Side-chain preferences of a minibinder against a small secreted Streptomyces protein

The target is a small secreted protein from Streptomyces, or possibly one domain of it: MNKKLAAALTGGAALVLTLTGCGDDGADTAAWAKKVCDKVKPQVDKIQQANKSINEASQQKKSPEEVQKIDSAAFQDISEAYKALADAVDDAGIPPVENGEKLETNAVDELKGLSKSYAGLKKTVDELDTGDQSEFAEGLKGLAQELGRLGESGDKSLQKLQSGELGQAMSEQEGCRKASPGSTPTT

The starting design is a 67-residue minibinder: VERRRRLRRRFIRIAYNQVERQYEREVKEIIKEAKKKGENKKEVKKKLDELKYRYALLFLNIMIQFL

Backbone model:
Amino acid sequence: MNKKLAAALTGGAALVLTLTGCGDDGADTAAWAKKVCDKVKPQVDKIQQANKSINEASQQKKSPEEVQKIDSAAFQDISEAYKALADAVDDAGIPPVENGEKLETNAVDELKGLSKSYAGLKKTVDELDTGDQSEFAEGLKGLAQELGRLGESGDKSLQKLQSGELGQAMSEQEGCRKASPGSTPTT
Amino acid sequence: VERRRRLRRRFIRIAYNQVERQYEREVKEIIKEAKKKGENKKEVKKKLDELKYRYALLFLNIMIQFL
Repeated sequence: MNKKLAAALTGGAALVLTLTGCGDDGADTAAWAKKVCDKVKPQVDKIQQANKSINEASQQKKSPEEVQKIDSAAFQDISEAYKALADAVDDAGIPPVENGEKLETNAVDELKGLSKSYAGLKKTVDELDTGDQSEFAEGLKGLAQELGRLGESGDKSLQKLQSGELGQAMSEQEGCRKASPGSTPTT
Repeated sequence: VERRRRLRRRFIRIAYNQVERQYEREVKEIIKEAKKKGENKKEVKKKLDELKYRYALLFLNIMIQFL
């Protein structure tokens, strides 16, 4: 299996809006972004570590019992991290941009939805019979398919939140600069 | 803006299909060797169940790496 397909690149585009006379709105948007982004990195790190644990258990071809235990703990950690991210956005309040209330509400709802989805995955993996290898394998394939659906649909509101003026402000915050290989934040 | 997300999803589908085809080929190979060696049904089922588990782990890896 070729693992170099990981870290699919998300393109960073610089949108230059330097002609605005930047007043209180620019400073308020940066303050909102800092408030959120100061809380983001620990939760993203938790999600990344949990995903790494799932991958390592699979790559090491651990037993069904070991995979169930590791994946259950990882799904719990990811669920908790998404809940904490939802709380961080909710606590920051409405970003002072056009449609800011809708952007915030949709992002909070999407993050809460992700948290609930991963709690569901934890319940599903906990219920698999590790004594029946074929049934356990079918269950794992079902979990993988659900993860694929979550990855496809689960970031639309977050992408809108991170676009435009707000997205630029967030990209300038250290806590929101992801450790994505090959990407350099635009200033 | 998001052409890279469409390419990423296409790569995931291609990788998934390639792994599924590999699994199907290995199933056929196990059955062919079992006929050649005269293996009983219980031994063949054990091999197929282990192959199924190995590929379930691989499918999970693929999905996690593209989240």

All structures and outcomes here come from computation, so they are predictions and not measurements.

The first step introduces F59D and I62D into the binder, and predicted binding is reduced. Phe59 lies against target Lys141, whereas aspartate only grazes Lys141 and Ala144. Position 62 has no stable contact in either form. An aromatic ring may serve the long lysine side chain better than a short acid, though neither mutation is tested alone. The starting sequence remains the working design.

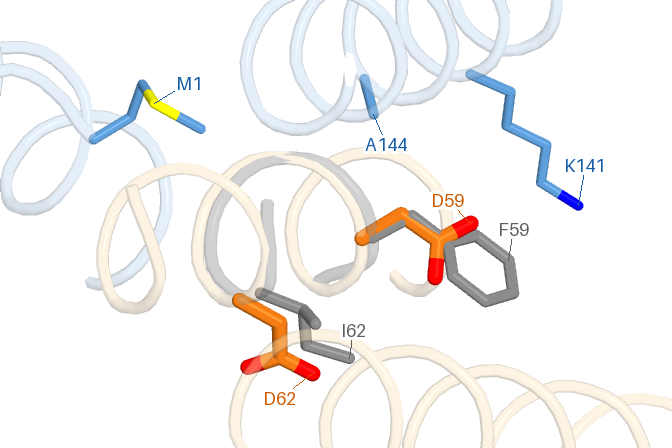
F59D and I62D near target Lys141 and Ala144, with old side chains in gray, new ones in orange and target residues in blue. Throughout, dashed lines are the polar contacts of just the one model drawn; the discussion ignores those that don't recur across predictions.

E2R, E50D and L60F come next, and the variant is expected to be a far weaker binder. Position 2 stays off the target, while Asp50 gains a hydrogen bond to target Gln133. Leu60, in the binder's second helix, rests on target Ile54 and Ala144; phenylalanine also reaches Asp71, Leu140, Leu143 and Leu147. The added contacts do not explain the loss, although a rigid ring beside a charged aspartate could be a poor fit.

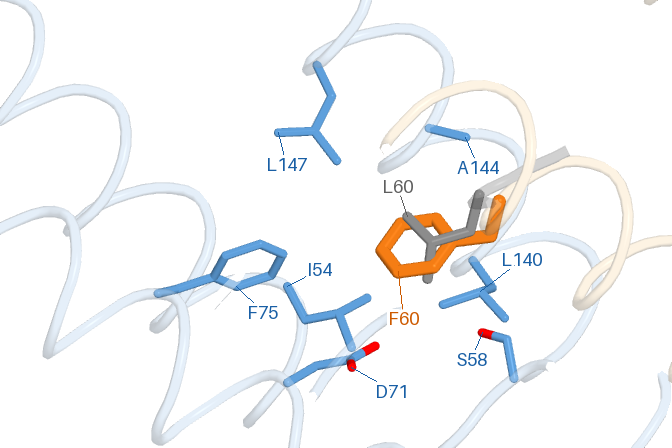
L60F among target Ile54, Asp71, Leu140, Ala144 and Leu147.

With E50K and L57F, the predicted effect is strongly negative. The model can no longer place the binder reliably, so the new contacts are unknown. Beforehand, Glu50 only brushes target Gln133 and Leu57 sits against target Ser58. Either the charge reversal or the larger ring could be responsible.

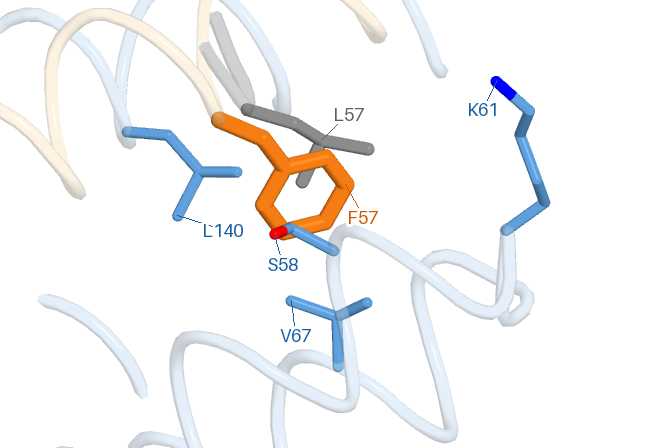
L57F with target Ser58, Lys61, Val67 and Leu140.

The pair N61S and F66M is predicted to boost binding. Asn61 hardly meets the target, but the shorter serine hydrogen-bonds to target Asn55 and Gln59. Phe66 has no lasting partner, while flexible methionine lies across target Gly148, Gly151 and Glu152, where the glycines leave the helix surface open. Binder Arg13 also gains a salt bridge to Glu152, and Leu57 reaches target Lys61. Either mutation could supply the gain, and both enter the working design.

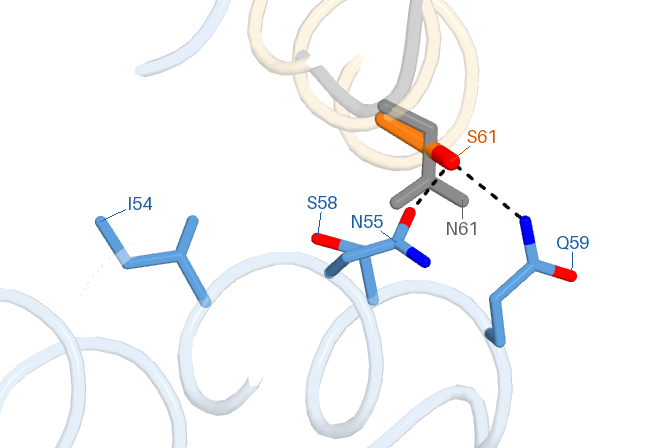
N61S beside target Ile54, Asn55, Ser58 and Gln59.

After D49Y, L57W and I64H, the design is much less likely to bind, by the model, and has no dependable bound arrangement. Asp49 is marginal to the interface, but Leu57 contacts target Ser58 and Lys61, and Ile64 contacts target Asn51 and Ile54. Exchanging both aliphatic side chains for rings may disturb the fit of the second helix.

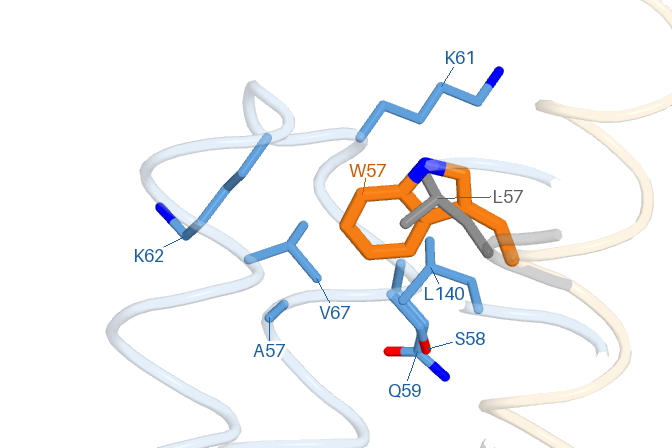
L57W with target Ser58, Lys61, Val67 and Leu140.

R13N with L57S is predicted to diminish binding. Neutral Asn13 loses the salt bridge to target Glu152, and Ser57 keeps target Ser58 but falls short of Lys61. Binder Met66 also leaves target Gly151 and Glu152. Both mutations remove contacts, so the cost cannot be assigned to one.

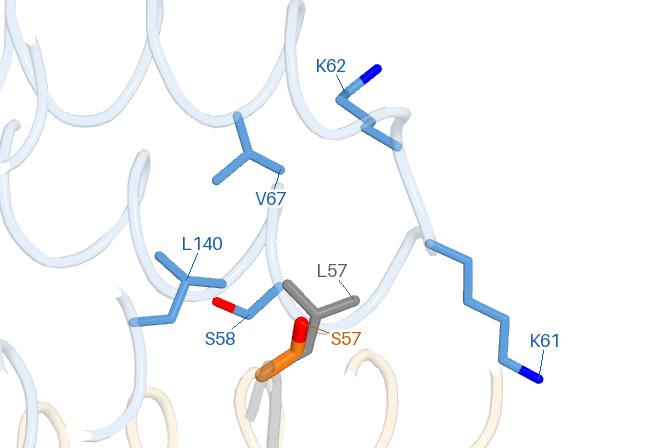
L57S near target Ser58, Lys61 and Val67.

Predicted binding is sharply reduced by Y53L and M66H. Tyr53 lies against target Pro64, Gln133, Phe136, Ala137 and Leu140, and hydrogen-bonds to the backbone of Lys62 and Ser63 in a target loop. Leucine retains most of the packing but has no hydroxyl to offer that loop. His66 gives up methionine's contacts, and the binder's Arg13 salt bridge disappears. The lost loop bonds are a plausible part of the cause.

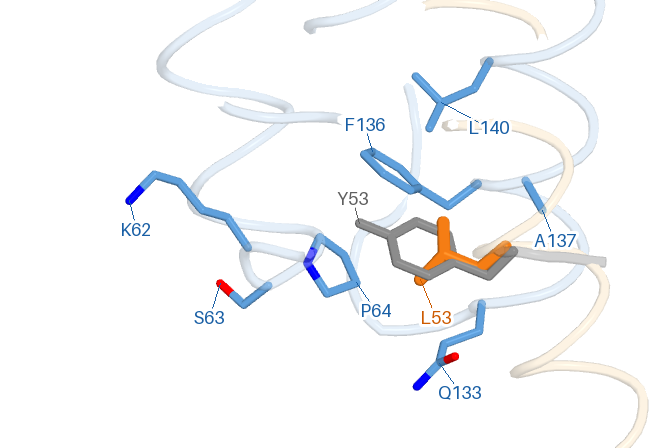
Y53L between target Lys62, Ser63 and Pro64 and target Gln133, Phe136 and Ala137.

The next step combines Y16F, L57Y and L67R, and its predicted effect is negative. Phe16 loses a faint contact with target Lys141 and Gln145, and Arg67 trades hydrophobic target Leu147 for Gly151. Tyr57 extends to target Val67 and Leu140 and hydrogen-bonds to Asp71 and the Ile54 backbone, so a ring can be accommodated here. However, the salt bridges from binder Arg13 and Glu20 are lost, and the losses may outweigh the new contacts.

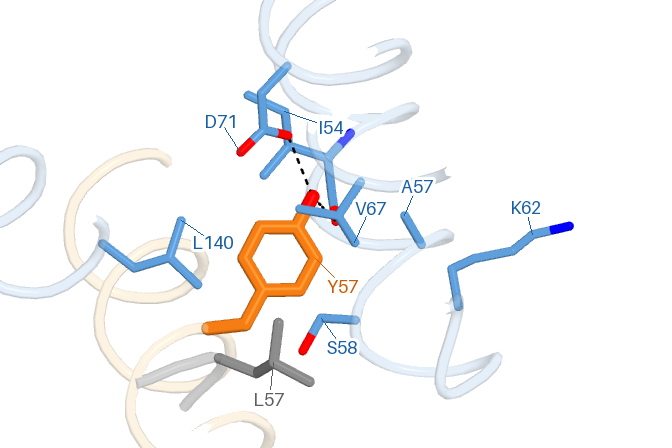
L57Y among target Ile54, Ser58, Val67, Asp71 and Leu140.

E20D, K52R and L60Y give what is expected to be a much weaker binder. The shorter Asp20 no longer pairs with target Lys141. Arg52 preserves lysine's hydrogen bond to target Ser134 and salt bridge to Glu138, but not its packing on those residues and Ala137. Tyr60 reaches as far as phenylalanine does and even hydrogen-bonds to target Asp71. Both aromatic variants at position 60 fare badly, suggesting that leucine is the better size, although each carries other mutations.

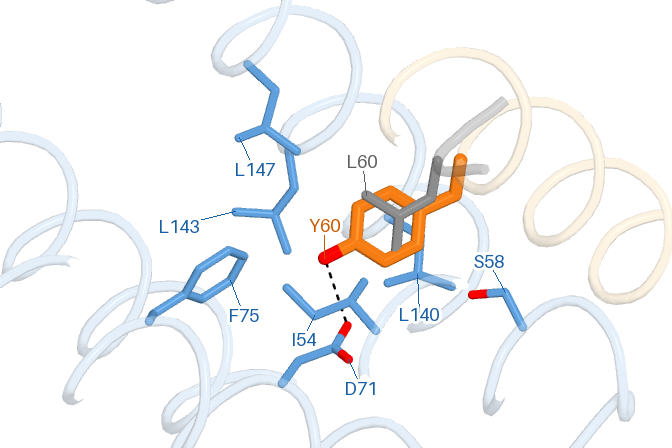
L60Y with target Ile54, Asp71, Leu140, Leu143 and Leu147.

With R13K, S61N and Q65T, binding is less likely, by the model. Lys13 keeps the positive charge yet misses target Glu152. Asn61 bonds to target Asn55 but, unlike serine, not to Gln59, and Thr65 loses a glancing contact with Asn55. Binder Met66 again withdraws from target Gly151 and Glu152. Several small losses may add up, conservative as the mutations are.

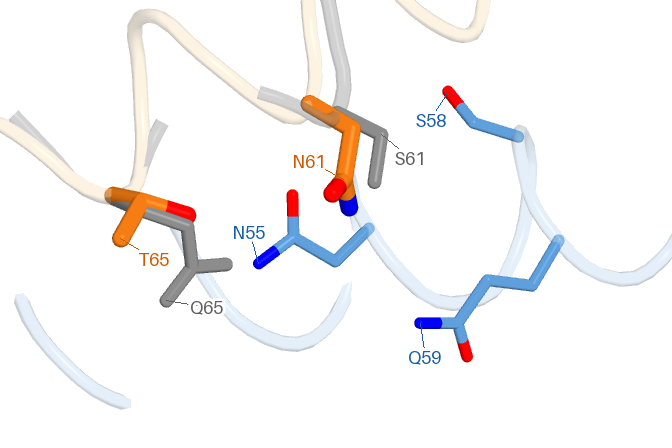
S61N and Q65T beside target Asn55, Ser58 and Gln59.

R5Q, R13W and Y53P are predicted to diminish binding severely, and the model settles on no reliable complex. The mutations replace Arg5, which hydrogen-bonds to target Ser180, the salt-bridging Arg13, and Tyr53. Proline is the likeliest culprit, since it removes the tyrosine's ring and hydroxyl and tends to break a helix.

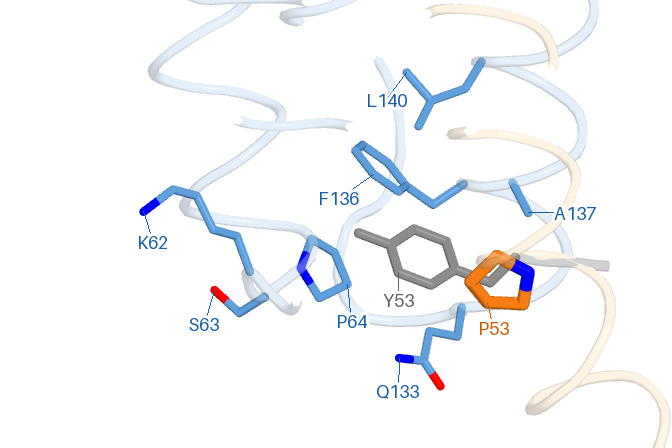
Y53P with target Lys62, Ser63, Pro64 and Phe136.

For Y53I, I64M and M66F, predicted binding is greatly reduced. Ile53 holds target Gln133, Phe136 and Ala137 but loses Pro64, Leu140 and the loop hydrogen bonds. Met64 keeps isoleucine's contacts with target Asn51 and Ile54, while Phe66 finds no partner. The binder shifts on the target, and a new salt bridge from its Arg8 to target Asp155 does not compensate. As with leucine, hydrophobicity alone seems insufficient at position 53.

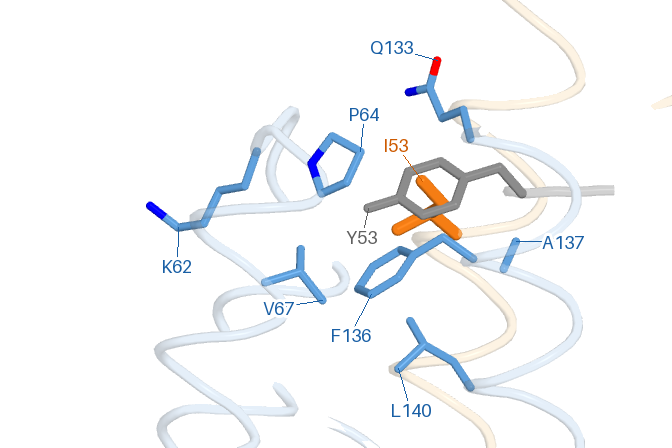
Y53I near target Pro64, Gln133, Phe136 and Ala137.

The variant carrying R13Y, A56G and L67I is expected to be a stronger binder. Tyr13 gives up the salt bridge to target Glu152, and Gly56 only skims target Ala137 and Leu140, on which alanine packs. At the binder's end, Ile67 keeps target Leu147 and adds Tyr118. Binder Leu57 gains target Leu140 and a backbone hydrogen bond to Ser58, and Leu60 gains Leu143, although Met66 loses Gly151 and Glu152. Removing the alanine methyl may let the helix settle closer, but no mutation is isolated. All three join the working design, whose improvement shows that the Arg13 salt bridge is dispensable in this setting.

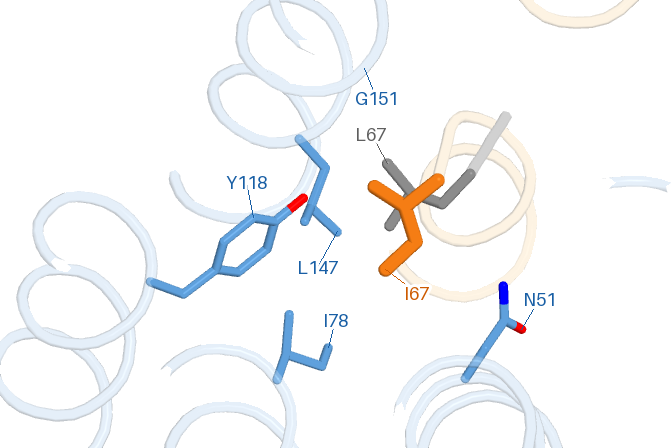
L67I among target Ile78, Tyr118, Leu147 and Gly151.

R4A, V19T and I64V leave predicted binding essentially unchanged. Positions 4 and 19, in the binder's first helix, have no stable target contact before or after. Val64 keeps target Ile54 while losing Asn51 and Leu147, apparently at little cost. The mutations are not carried forward.

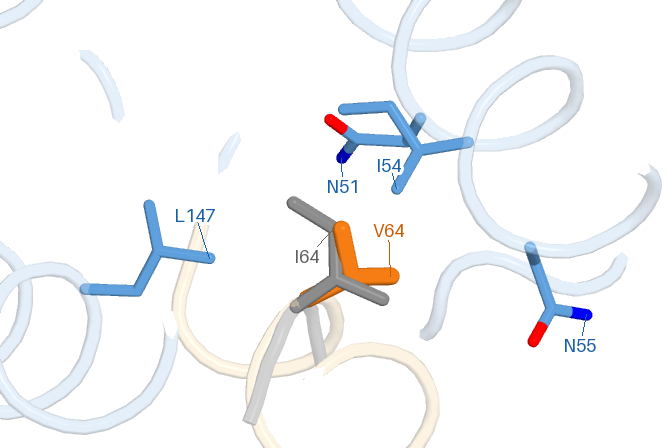
I64V with target Asn51, Ile54 and Leu147.

When I64V is instead paired with A15L, the predicted effect is again neutral. Position 15 stays clear of the target. This time Val64 retains isoleucine's packing on target Asn51, Ile54 and Leu147 and its backbone hydrogen bond to Asn51. The exact contacts are thus uncertain, but either branched side chain appears adequate. The working design keeps isoleucine.

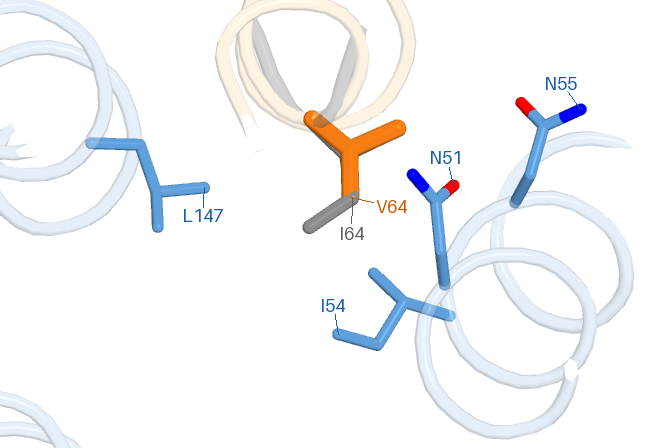
I64V beside target Asn51, Ile54, Asn55 and Leu147.

E2N with Y53P makes the design far less likely to bind, by the model, which finds no trustworthy placement for it. Glu2 hydrogen-bonds to target Gln159 in the working design, while Tyr53 links the target loop to the helix bearing Phe136. Both Y53P variants end this way, pointing to the proline as the probable cause.

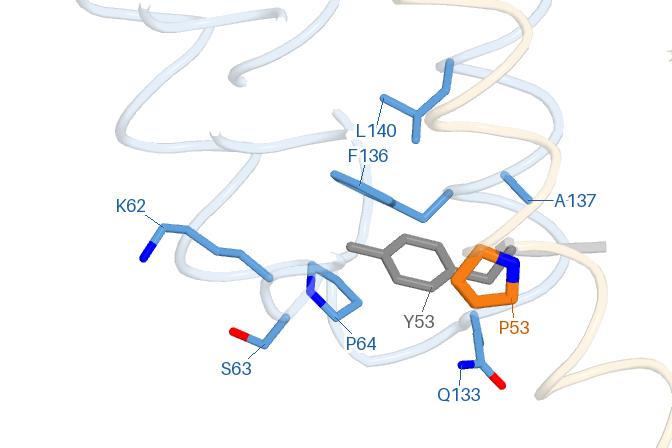
Y53P, with the variant laid onto the earlier design's pose, near target Lys62, Ser63, Pro64 and Phe136.

Predicted binding is about the same with E2M and E50A. Met2 replaces the hydrogen bond to target Gln159 with packing on that residue, and Ala50, like glutamate, only grazes target Gln133. Binder Arg9 adds packing on target Asp155. Neither glutamate seems essential, and the working design stays as it is.

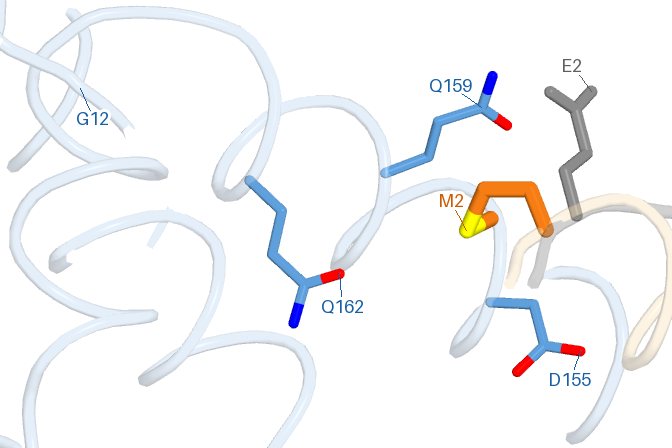
E2M near target Asp155, Gln159 and Gln162.

E20A and F59H have a strongly negative predicted effect. Ala20 cannot form the salt bridge to target Lys141, and His59 leaves that lysine and only brushes Ala144. Binder Tyr16 also loses its hydrogen bond to target Gln145. Lys141 is thereby stripped of both its charge partner and its nonpolar cover, which probably accounts for much of the loss.

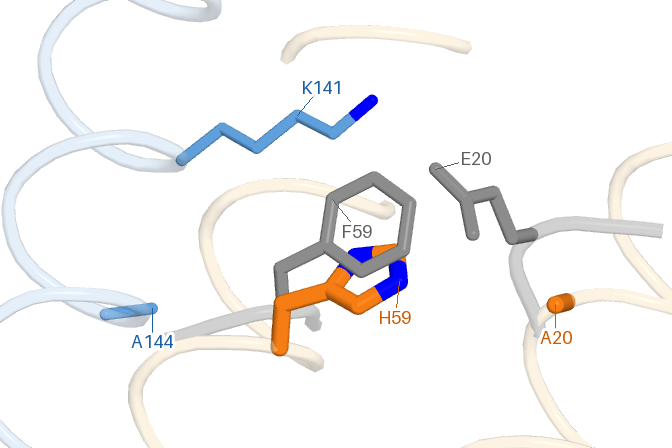
F59H and E20A beside target Lys141 and Ala144.

The best design overall carries R13Y, A56G, N61S, F66M and L67I. It is expected to be a stronger binder than the start, and its interface is modelled with confidence.

Its sequence is: VERRRRLRRRFIYIAYNQVERQYEREVKEIIKEAKKKGENKKEVKKKLDELKYRYGLLFLSIMIQMI

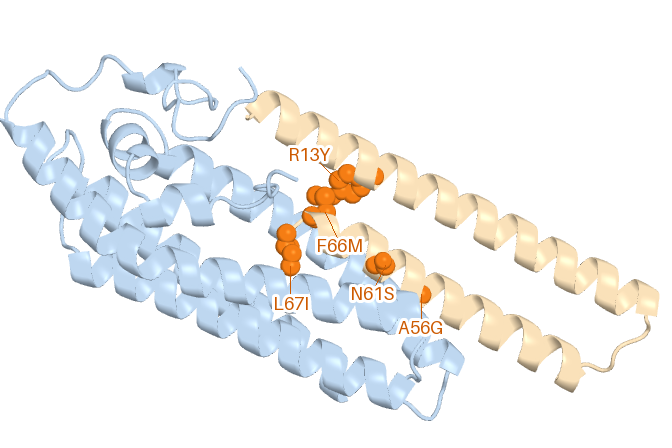
The final complex, with the target in pale blue, the binder in pale orange and side chains that differ from the start as orange spheres.

The predictions favor an interface carried mainly by the binder's second helix, with the caveat that every mutation is tested in combination. Position 53 calls for tyrosine, which both packs against target Pro64 and Phe136 and bonds to the Lys62–Ser63 backbone. Leucine is preferred at 57 and 60, isoleucine or valine at 64, and a branched hydrophobic residue at 67, together covering target Ile54, Leu140, Leu143 and Leu147. Target Lys141 is best served by binder Phe59 and Glu20 together, and target Glu138 by binder Lys52. Glycine at 56, serine at 61 and methionine at 66 accompany the predicted gains, while binder positions 2, 4, 15, 19 and 50 tolerate at least some substitution. The predictions disfavor replacing Tyr53, especially with proline, placing rings at 57 or 60 even when they add contacts, putting polar residues at 59, and shortening Glu20.